# Shaping a nanobody against electron transfer flavoprotein regulatory factor 1

The target is electron transfer flavoprotein regulatory factor 1 from Stramenopiles, or possibly one domain of it.

Target sequence: MHPLVRDLYKRLLTVGKEYPQGLDWVKSKAKPWIMQNAALTDEVDIKKKVAEGRFWVREMQSVIKLKKYRTLKKRYY

The site is mostly helical, with aromatic and charged side chains close together. The binder is a 123-residue nanobody, numbered sequentially rather than by an antibody scheme.

Starting design: QVQLQESGGGLVQAGGSLRLSCAASGRTDDISIMGWFRQAPGKEREFVTAIGLVSGATNYADSVKGRFTISRDNAKNTAYLQMNSLKPEDTAVYYCAGGELFGIYRVSGYDYWGQGTQVTVSS

This is the structural model for those sequences.
């Protein structure tokens, strides 16, 4: 497995710990994705998969920040 | 339930531009991405582009990169597709889609679909 793909999977799991649906949900979606990419050797295909995974991490991080903001707002305002 | 309604399709000459809109209504917090797919006669529905509704992050099919731009207006719950430098090969029914993350390139990754809007590019 290409190191960039493996590193990105680790990021998905790390971010997934705080995702509203929970880490188990994130794992259930990310495992099929990582298995599809395990045998990739073509650089163009690897770059596309890395771009897809980075999109997911970025959106997940933003959803987590929004959820934290809404929770603080309810609690203190 | 989320309802998606496309608009802005039509007939345009090659090299021209069109702007598609997709208005989302209903339980819009049930979706985290919006995307555009297209289907030419006799072909399967194919991915065009997607945007993360919270982050604004974008992803484009190689065939449209540099020519098409997706954007969003969260206040209006609307996604836009600006299509520039249109080619006859871009002729298709364009579908707006909404869903969760993972599988953004696949039809099966989206839970909600619009009715489609025809885009025809003449030479």
């Amino acid at each position: 497995m290409h190191p960039l793909v493996r590193d990105l999977y680790k990021r998905l799991l790390t971010v997934g710990k705080e995702y509203p649906q929970g880490l188990d949900w994130v794992k259930s979606k990310a495992k099929p994705w990582i298995m599809q990419n395990a045998a990739l050797t073509d650089e163009v295909d690897i770059k596309k998969k890395v771009a897809e995974g980075r999109f997911w991490v970025r959106e997940m991080q933003s959803v987590i920040k929004l959820k934290k903001y809404r929770t603080l707002k309810k609690r203190y305002y | 339930q989320v309802q998606l309604q496309e608009s802005g399709g039509g007939l345009v000459q090659a090299g021209g531009s069109l702007r598609l809109s997709c208005a989302a209504s209903g339980r819009t917090d049930d979706i985290s991405i919006m995307g555009w797919f297209r289907q030419a006669p006799g072909k399967e529905r194919e991915f065009v582009t997607a945007i993360g509704l919270v982050s604004g992050a974008t992803n484009y099919a190689d065939s449209v990169k540099g020519r098409f731009t997706i954007s969003r207006d969260n206040a209006k719950n609307t996604a836009y597709l600006q299509m520039n430098s249109l080619k006859p090969e871009d002729t298709a029914v364009y579908y707006c889609a909404g869903g969760e993350l993972f599988g953004i390139y696949r039809v099966s990754g989206y839970d909600y679909w619009g009715q489609g809007t025809q885009v025809t590019v003449s030479s």

Initially, its CDR3 loop lies against target W25, K29, E52 and W56, while CDR2 hydrogen-bonds to target E59. All structures and binding effects here are computed rather than measured, and may be mistaken. Substitutions are always in the binder, and each variant is compared with the working design, the best so far.

## 1. S32L, Y105R

Q: How do S32L and Y105R change binding?

A: They boost predicted binding and are carried forward. In CDR1, S32 only grazes target E59, whereas leucine reaches target V63. R105 rests against target E52, as the tyrosine did. Added hydrophobic contact and complementary charge could each contribute.

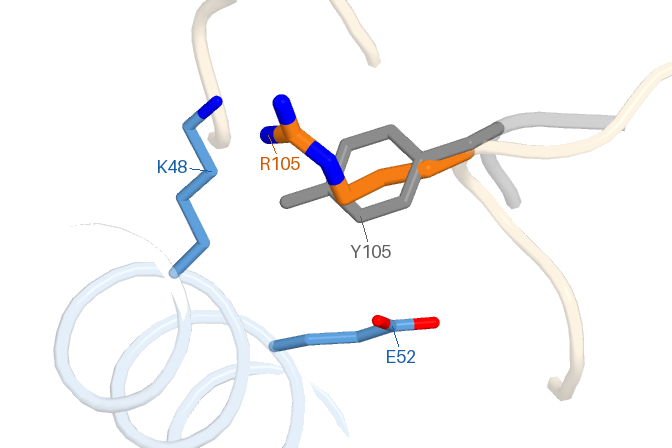
Y105R beside target K48 and E52, with the old side chain gray, the new one orange and target residues blue. Throughout, dashed lines are the polar contacts of just the one model drawn; some don't hold up in repeat predictions, and the text doesn't count them.

## 2. L32K, G52D, L101W

Q: Is L32K with G52D and L101W an upgrade?

A: No, it is a large predicted downgrade, with no reliable pose. Lysine puts charge where leucine met target V63, aspartate may repel target E59, and tryptophan may crowd target W56 and M60.

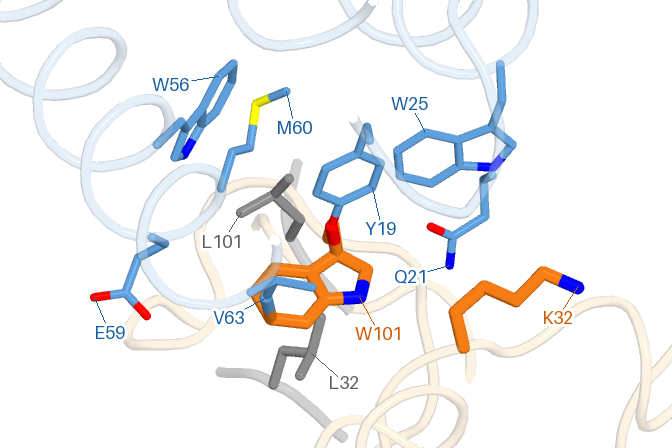
L101W and L32K near target W25, W56, M60 and V63.

## 3. V54N, E100F, G103D

Q: What happens to predicted affinity with V54N, E100F and G103D?

A: It falls sharply, and the model cannot place the binder confidently. Binder V54 sat against target S62, V63 and L66, a patch that may suit polar asparagine poorly. Binder E100 and G103 had little contact to lose.

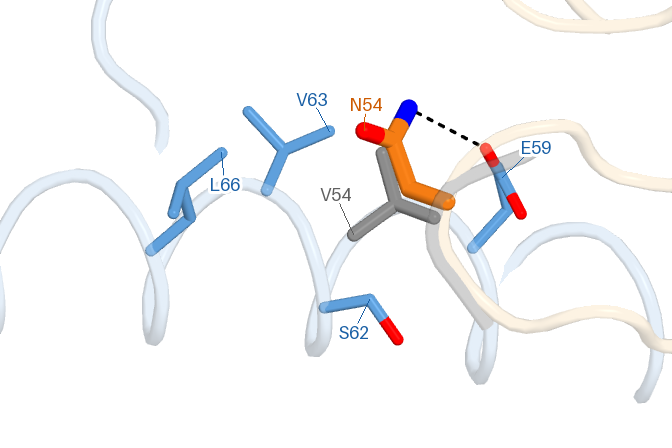
V54N with target E59, S62, V63 and L66.

## 4. E100F, F102V, G103D

Q: Would E100F, F102V and G103D bind better or worse?

A: Better, by prediction, and this becomes the working design. The pose shifts. F100 lies against target Y19, W25, K29 and M60, taking over some of the surface binder F102 covered, while the smaller V102 touches target W56 and makes a backbone hydrogen bond to it. D103 hydrogen-bonds to target W33 and Q36 and pairs with K49, despite the nearby negative E52.

Variant 3 shares two of these substitutions, so the difference lies in keeping V54, introducing V102, or both. Perhaps F100 needs the room that F102 vacates.

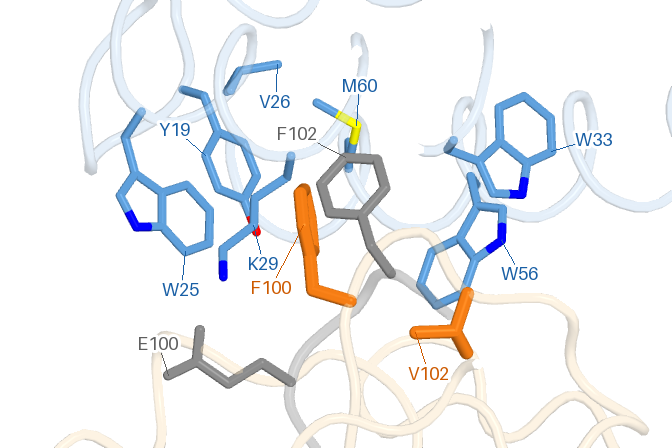
F102V and E100F among target Y19, W25, K29, W56 and M60.

## 5. L32F, L101I, I104L

Q: Do L32F, L101I and I104L strengthen binding?

A: No, predicted binding is far worse, without a dependable pose. Binder L101 now nestles among target L12, K29, A30 and W56, L32 meets target E59, M60 and V63, and I104 meets target E52 and F55. All the replacements remain hydrophobic, which suggests that shape matters.

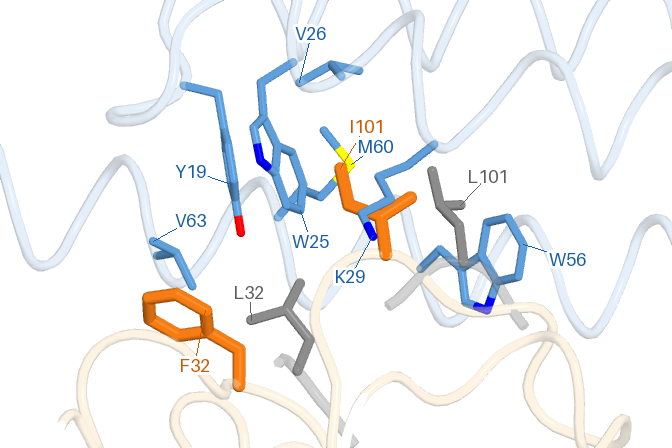
L101I and L32F near target K29, W56, M60 and V63.

## 6. G52M, V54K, L101Y

Q: What is the effect of G52M, V54K and L101Y?

A: They severely erode predicted binding, leaving the pose uncertain. Methionine adds bulk near target F55, lysine adds charge beside target S62, and tyrosine may overfill the pocket by target L12.

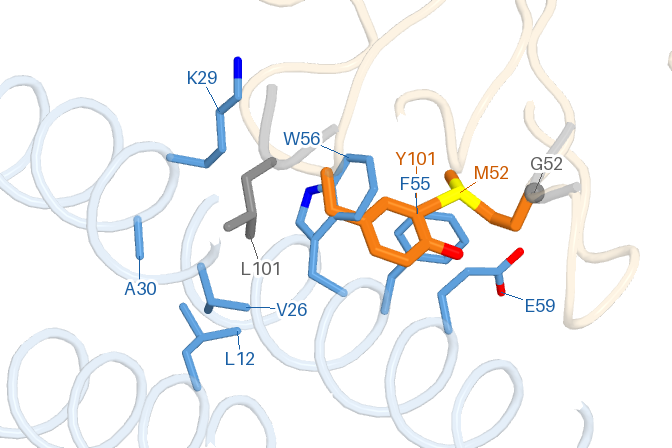
L101Y and G52M laid onto the earlier pose, with target L12, K29, F55 and W56.

## 7. L32I, L53Q, S55K

Q: Are L32I, L53Q and S55K an upgrade on the working design?

A: No, the prediction is a steep downgrade with no convincing placement. Binder S55 loses the hydroxyl that hydrogen-bonded to target E59, and isoleucine may fit target M60 and V63 less well. Binder L53 was hardly in contact.

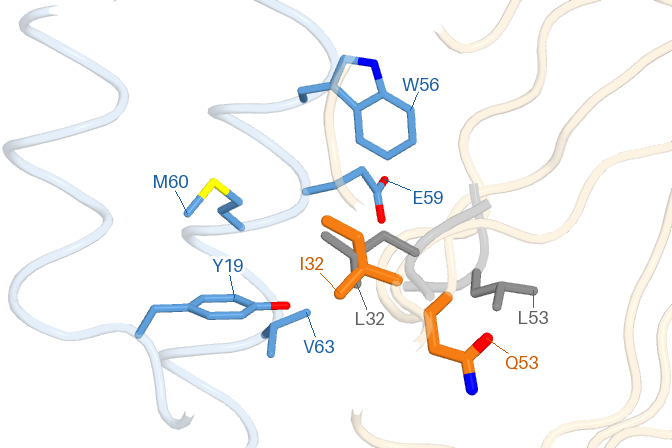
L32I and L53Q near target E59, M60 and V63.

## 8. I33V

Q: Describe the change in predicted affinity from I33V.

A: It plunges, and no trustworthy pose emerges. Binder I33 touches target F55 and W56. Valine is just one carbon smaller, so this working design may depend on that reach.

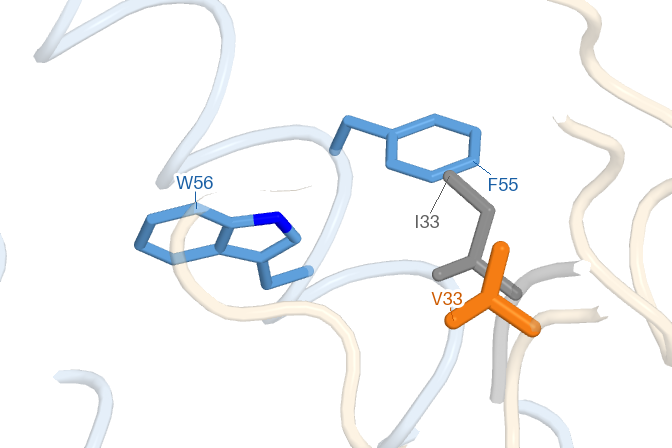
I33V beside target F55 and W56.

## 9. F100Y

Q: If I order F100Y, should I expect better or worse binding?

A: Much worse; the model finds no settled pose. The only addition is a hydroxyl, which may lack room or a hydrogen-bond partner among target Y19, W25, K29 and M60.

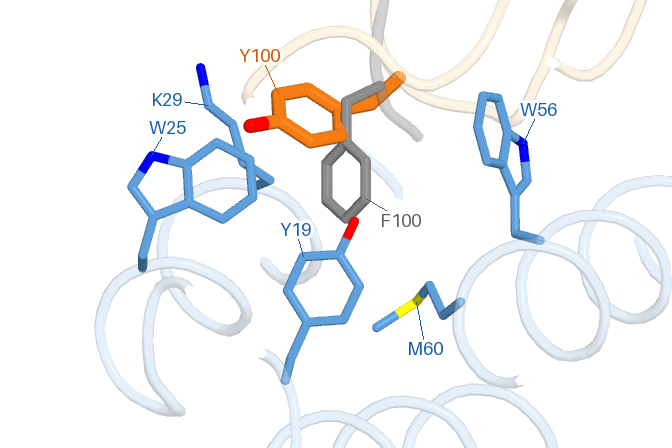
F100Y laid onto the earlier pose, with target Y19, W25, K29 and M60.

## 10. V102L, I104K

Q: Does V102L with I104K bind better?

A: No, it is predicted to bind far worse, and its placement is unreliable. Leucine enlarges the side chain against target W56. Lysine might complement target E52, but replaces a hydrophobic contact with target F55.

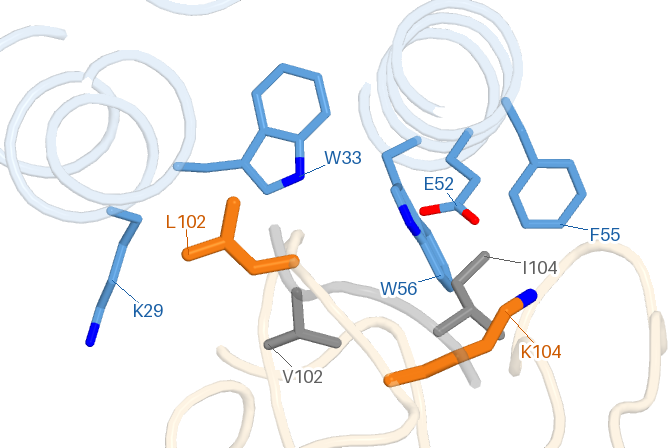
V102L and I104K near target E52, F55 and W56.

## 11. D29K, V54F, D103Q

Q: Briefly, how do D29K, V54F and D103Q affect binding?

A: They leave predicted binding about as is and are not kept. Binder position 29 retains its backbone hydrogen bond to target Q21, and F54 adds contact with target V63. Q103 hydrogen-bonds to target K49, giving up both the salt bridge and the like-charge encounter with target E52. Some CDR1 contacts vanish, so gains and losses may cancel.

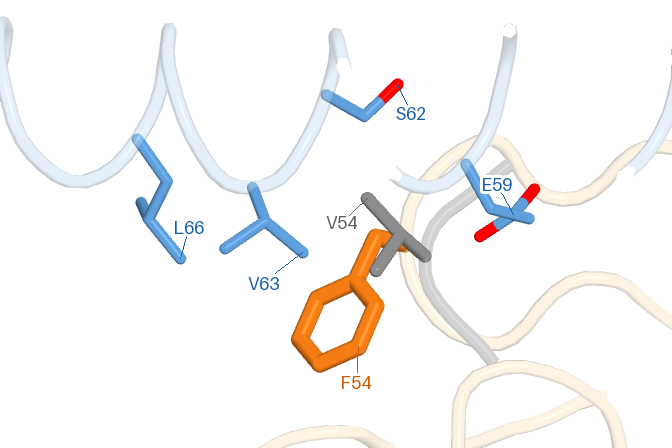
V54F with target E59, S62, V63 and L66.

## 12. L101M, D103V, I104K

Q: Is the combination of L101M, D103V and I104K an upgrade?

A: No, it is a major predicted downgrade, with no credible pose. Methionine reshapes the side chain beside target L12, valine cannot hydrogen-bond through its side chain to target W33, Q36 or K49, and lysine again brings charge near target F55.

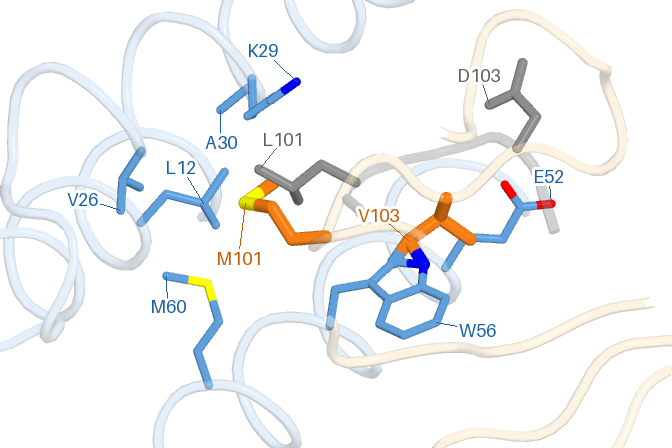
L101M and D103V near target L12, K29, E52 and W56.

## 13. D30N, L32F

Q: How does predicted affinity respond to D30N and L32F?

A: It drops steeply, and the pose is unresolved. Asparagine could in principle preserve binder D30's hydrogen bond to target Q21. Crowding by F32 near target M60 is plausible, as in variant 5, though never isolated.

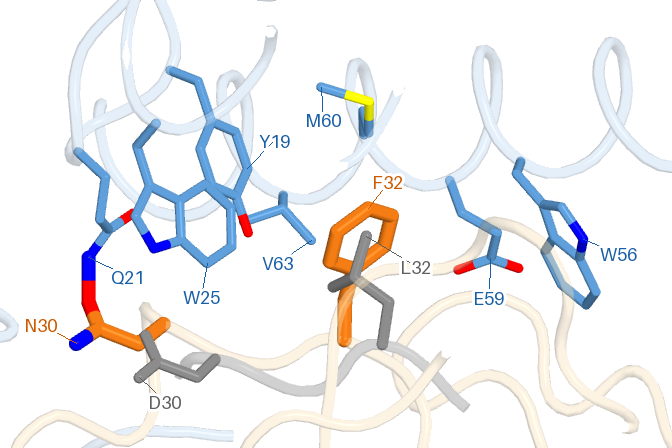
L32F and D30N near target Q21, W25, M60 and V63.

## 14. G52A

Q: Does G52A bind better or worse than the working design?

A: Better; predicted binding improves, and it is carried forward. Glycine scarcely reaches target F55, while alanine's methyl group rests on it, probably filling a small gap. Binder I33 loses its own contact with that ring, and binder D103 its hydrogen bond to target W33.

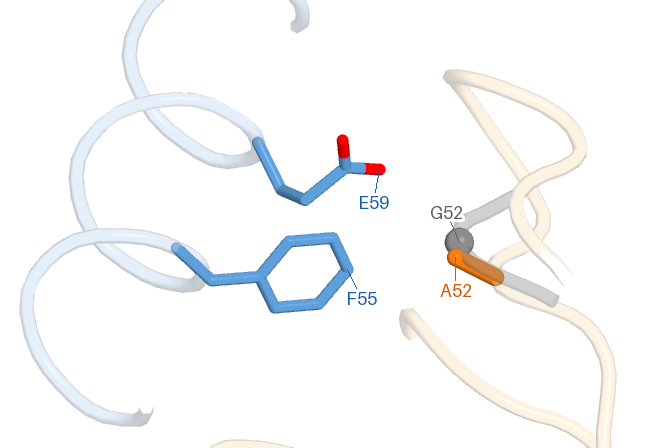
G52A beside target F55 and E59.

## 15. D29S, S55H, I104N

Q: Do D29S, S55H and I104N increase binding?

A: No, predicted binding is much weaker. S29 gains hydrogen bonds to target Y19 and Q21, and H55 keeps one to target E59. However, N104 loses isoleucine's contact with target W56, and binder V102 loses its backbone hydrogen bond there. Loosening around this tryptophan may outweigh the gains.

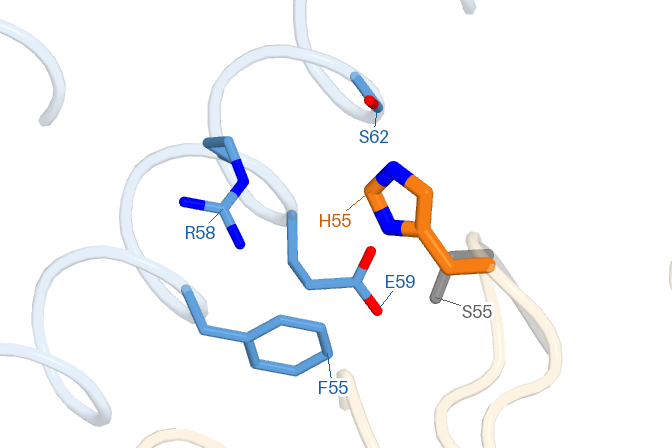
S55H with target F55, R58, E59 and S62.

## 16. A52V, F100Q, I104W

Q: What do A52V, F100Q and I104W do to binding?

A: They badly erode predicted binding, and no firm pose appears. Glutamine removes the ring beside target Y19 and W25, while valine and tryptophan may crowd target F55 and W56 respectively.

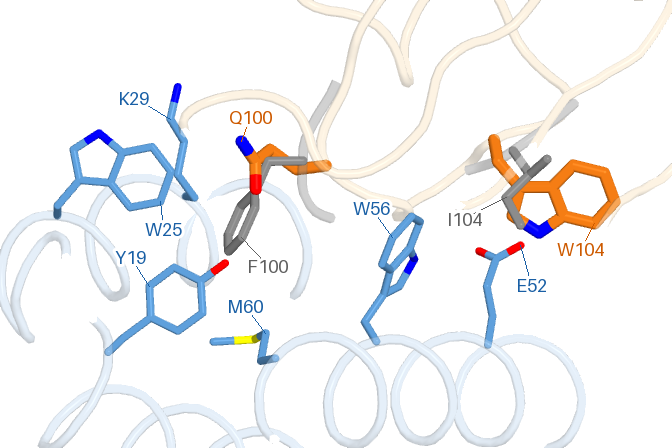
F100Q and I104W laid onto the earlier pose, with target Y19, W25, E52 and W56.

## 17. L101Q, D111W

Q: Is L101Q with D111W an upgrade?

A: No, it is a large predicted downgrade, lacking a reliable pose. Glutamine brings a polar group into the pocket by target L12 and A30, and tryptophan cannot keep binder D111's salt bridge to target K29.

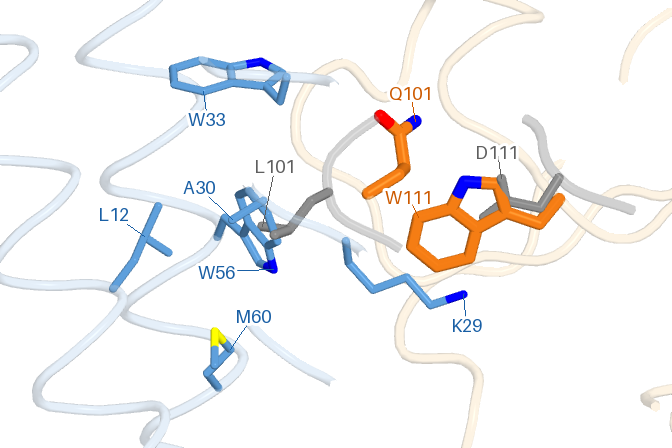
L101Q and D111W near target L12, K29, A30 and W56.

## 18. D30L, I33V, D111E

Q: Describe the affinity change expected from D30L, I33V and D111E.

A: Predicted affinity rises, and all three are kept. L30 trades a hydrogen bond for close contact with target Q21 and still touches target W25, while binder D29 gains a hydrogen bond to that glutamine. E111 preserves the salt bridge to target K29, and V33 still meets target W56.

I33V alone is heavily penalized in variant 8. It may be tolerated here because binder A52 now covers target F55, although the accompanying substitutions could also compensate.

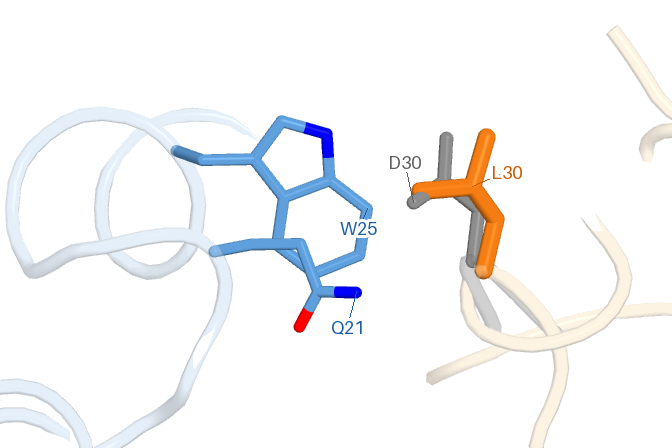
D30L beside target Q21 and W25.

## What this target wants

Variant 18 is the best overall. It is predicted to bind far better than the start, with moderate confidence in its interface.

Final design: QVQLQESGGGLVQAGGSLRLSCAASGRTDLILVMGWFRQAPGKEREFVTAIALVSGATNYADSVKGRFTISRDNAKNTAYLQMNSLKPEDTAVYYCAGGFLVDIRRVSGYEYWGQGTQVTVSS

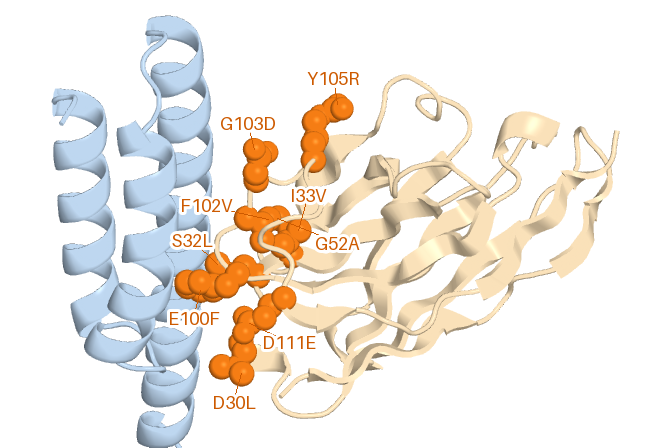
The final complex, with the target pale blue, the binder pale orange and side chains that differ from the start as orange spheres.

The predictions favor a closely fitted hydrophobic core. Binder F100 covers target Y19, W25, K29 and M60, and binder L101 fills the pocket by target L12 and A30. Aliphatic side chains at binder positions 32, 33, 102 and 104 surround target W56, while a small alanine at binder position 52 meets target F55.

Around this core, they favor hydrogen bonds from binder D29 to target Q21 and from binder S55 to target E59, plus an acid at binder position 111 for target K29. Binder D103 ends up near target E52 without its earlier bonds, so its value is uncertain.

They disfavor tyrosine at binder position 100, anything tried beyond alanine's size at 52, and every tested replacement of L32, L101 or I104. Except for F100Y, these warnings come from combined substitutions, so individual blame is uncertain. As I33V shows, a substitution's predicted effect can also depend on the rest of the design.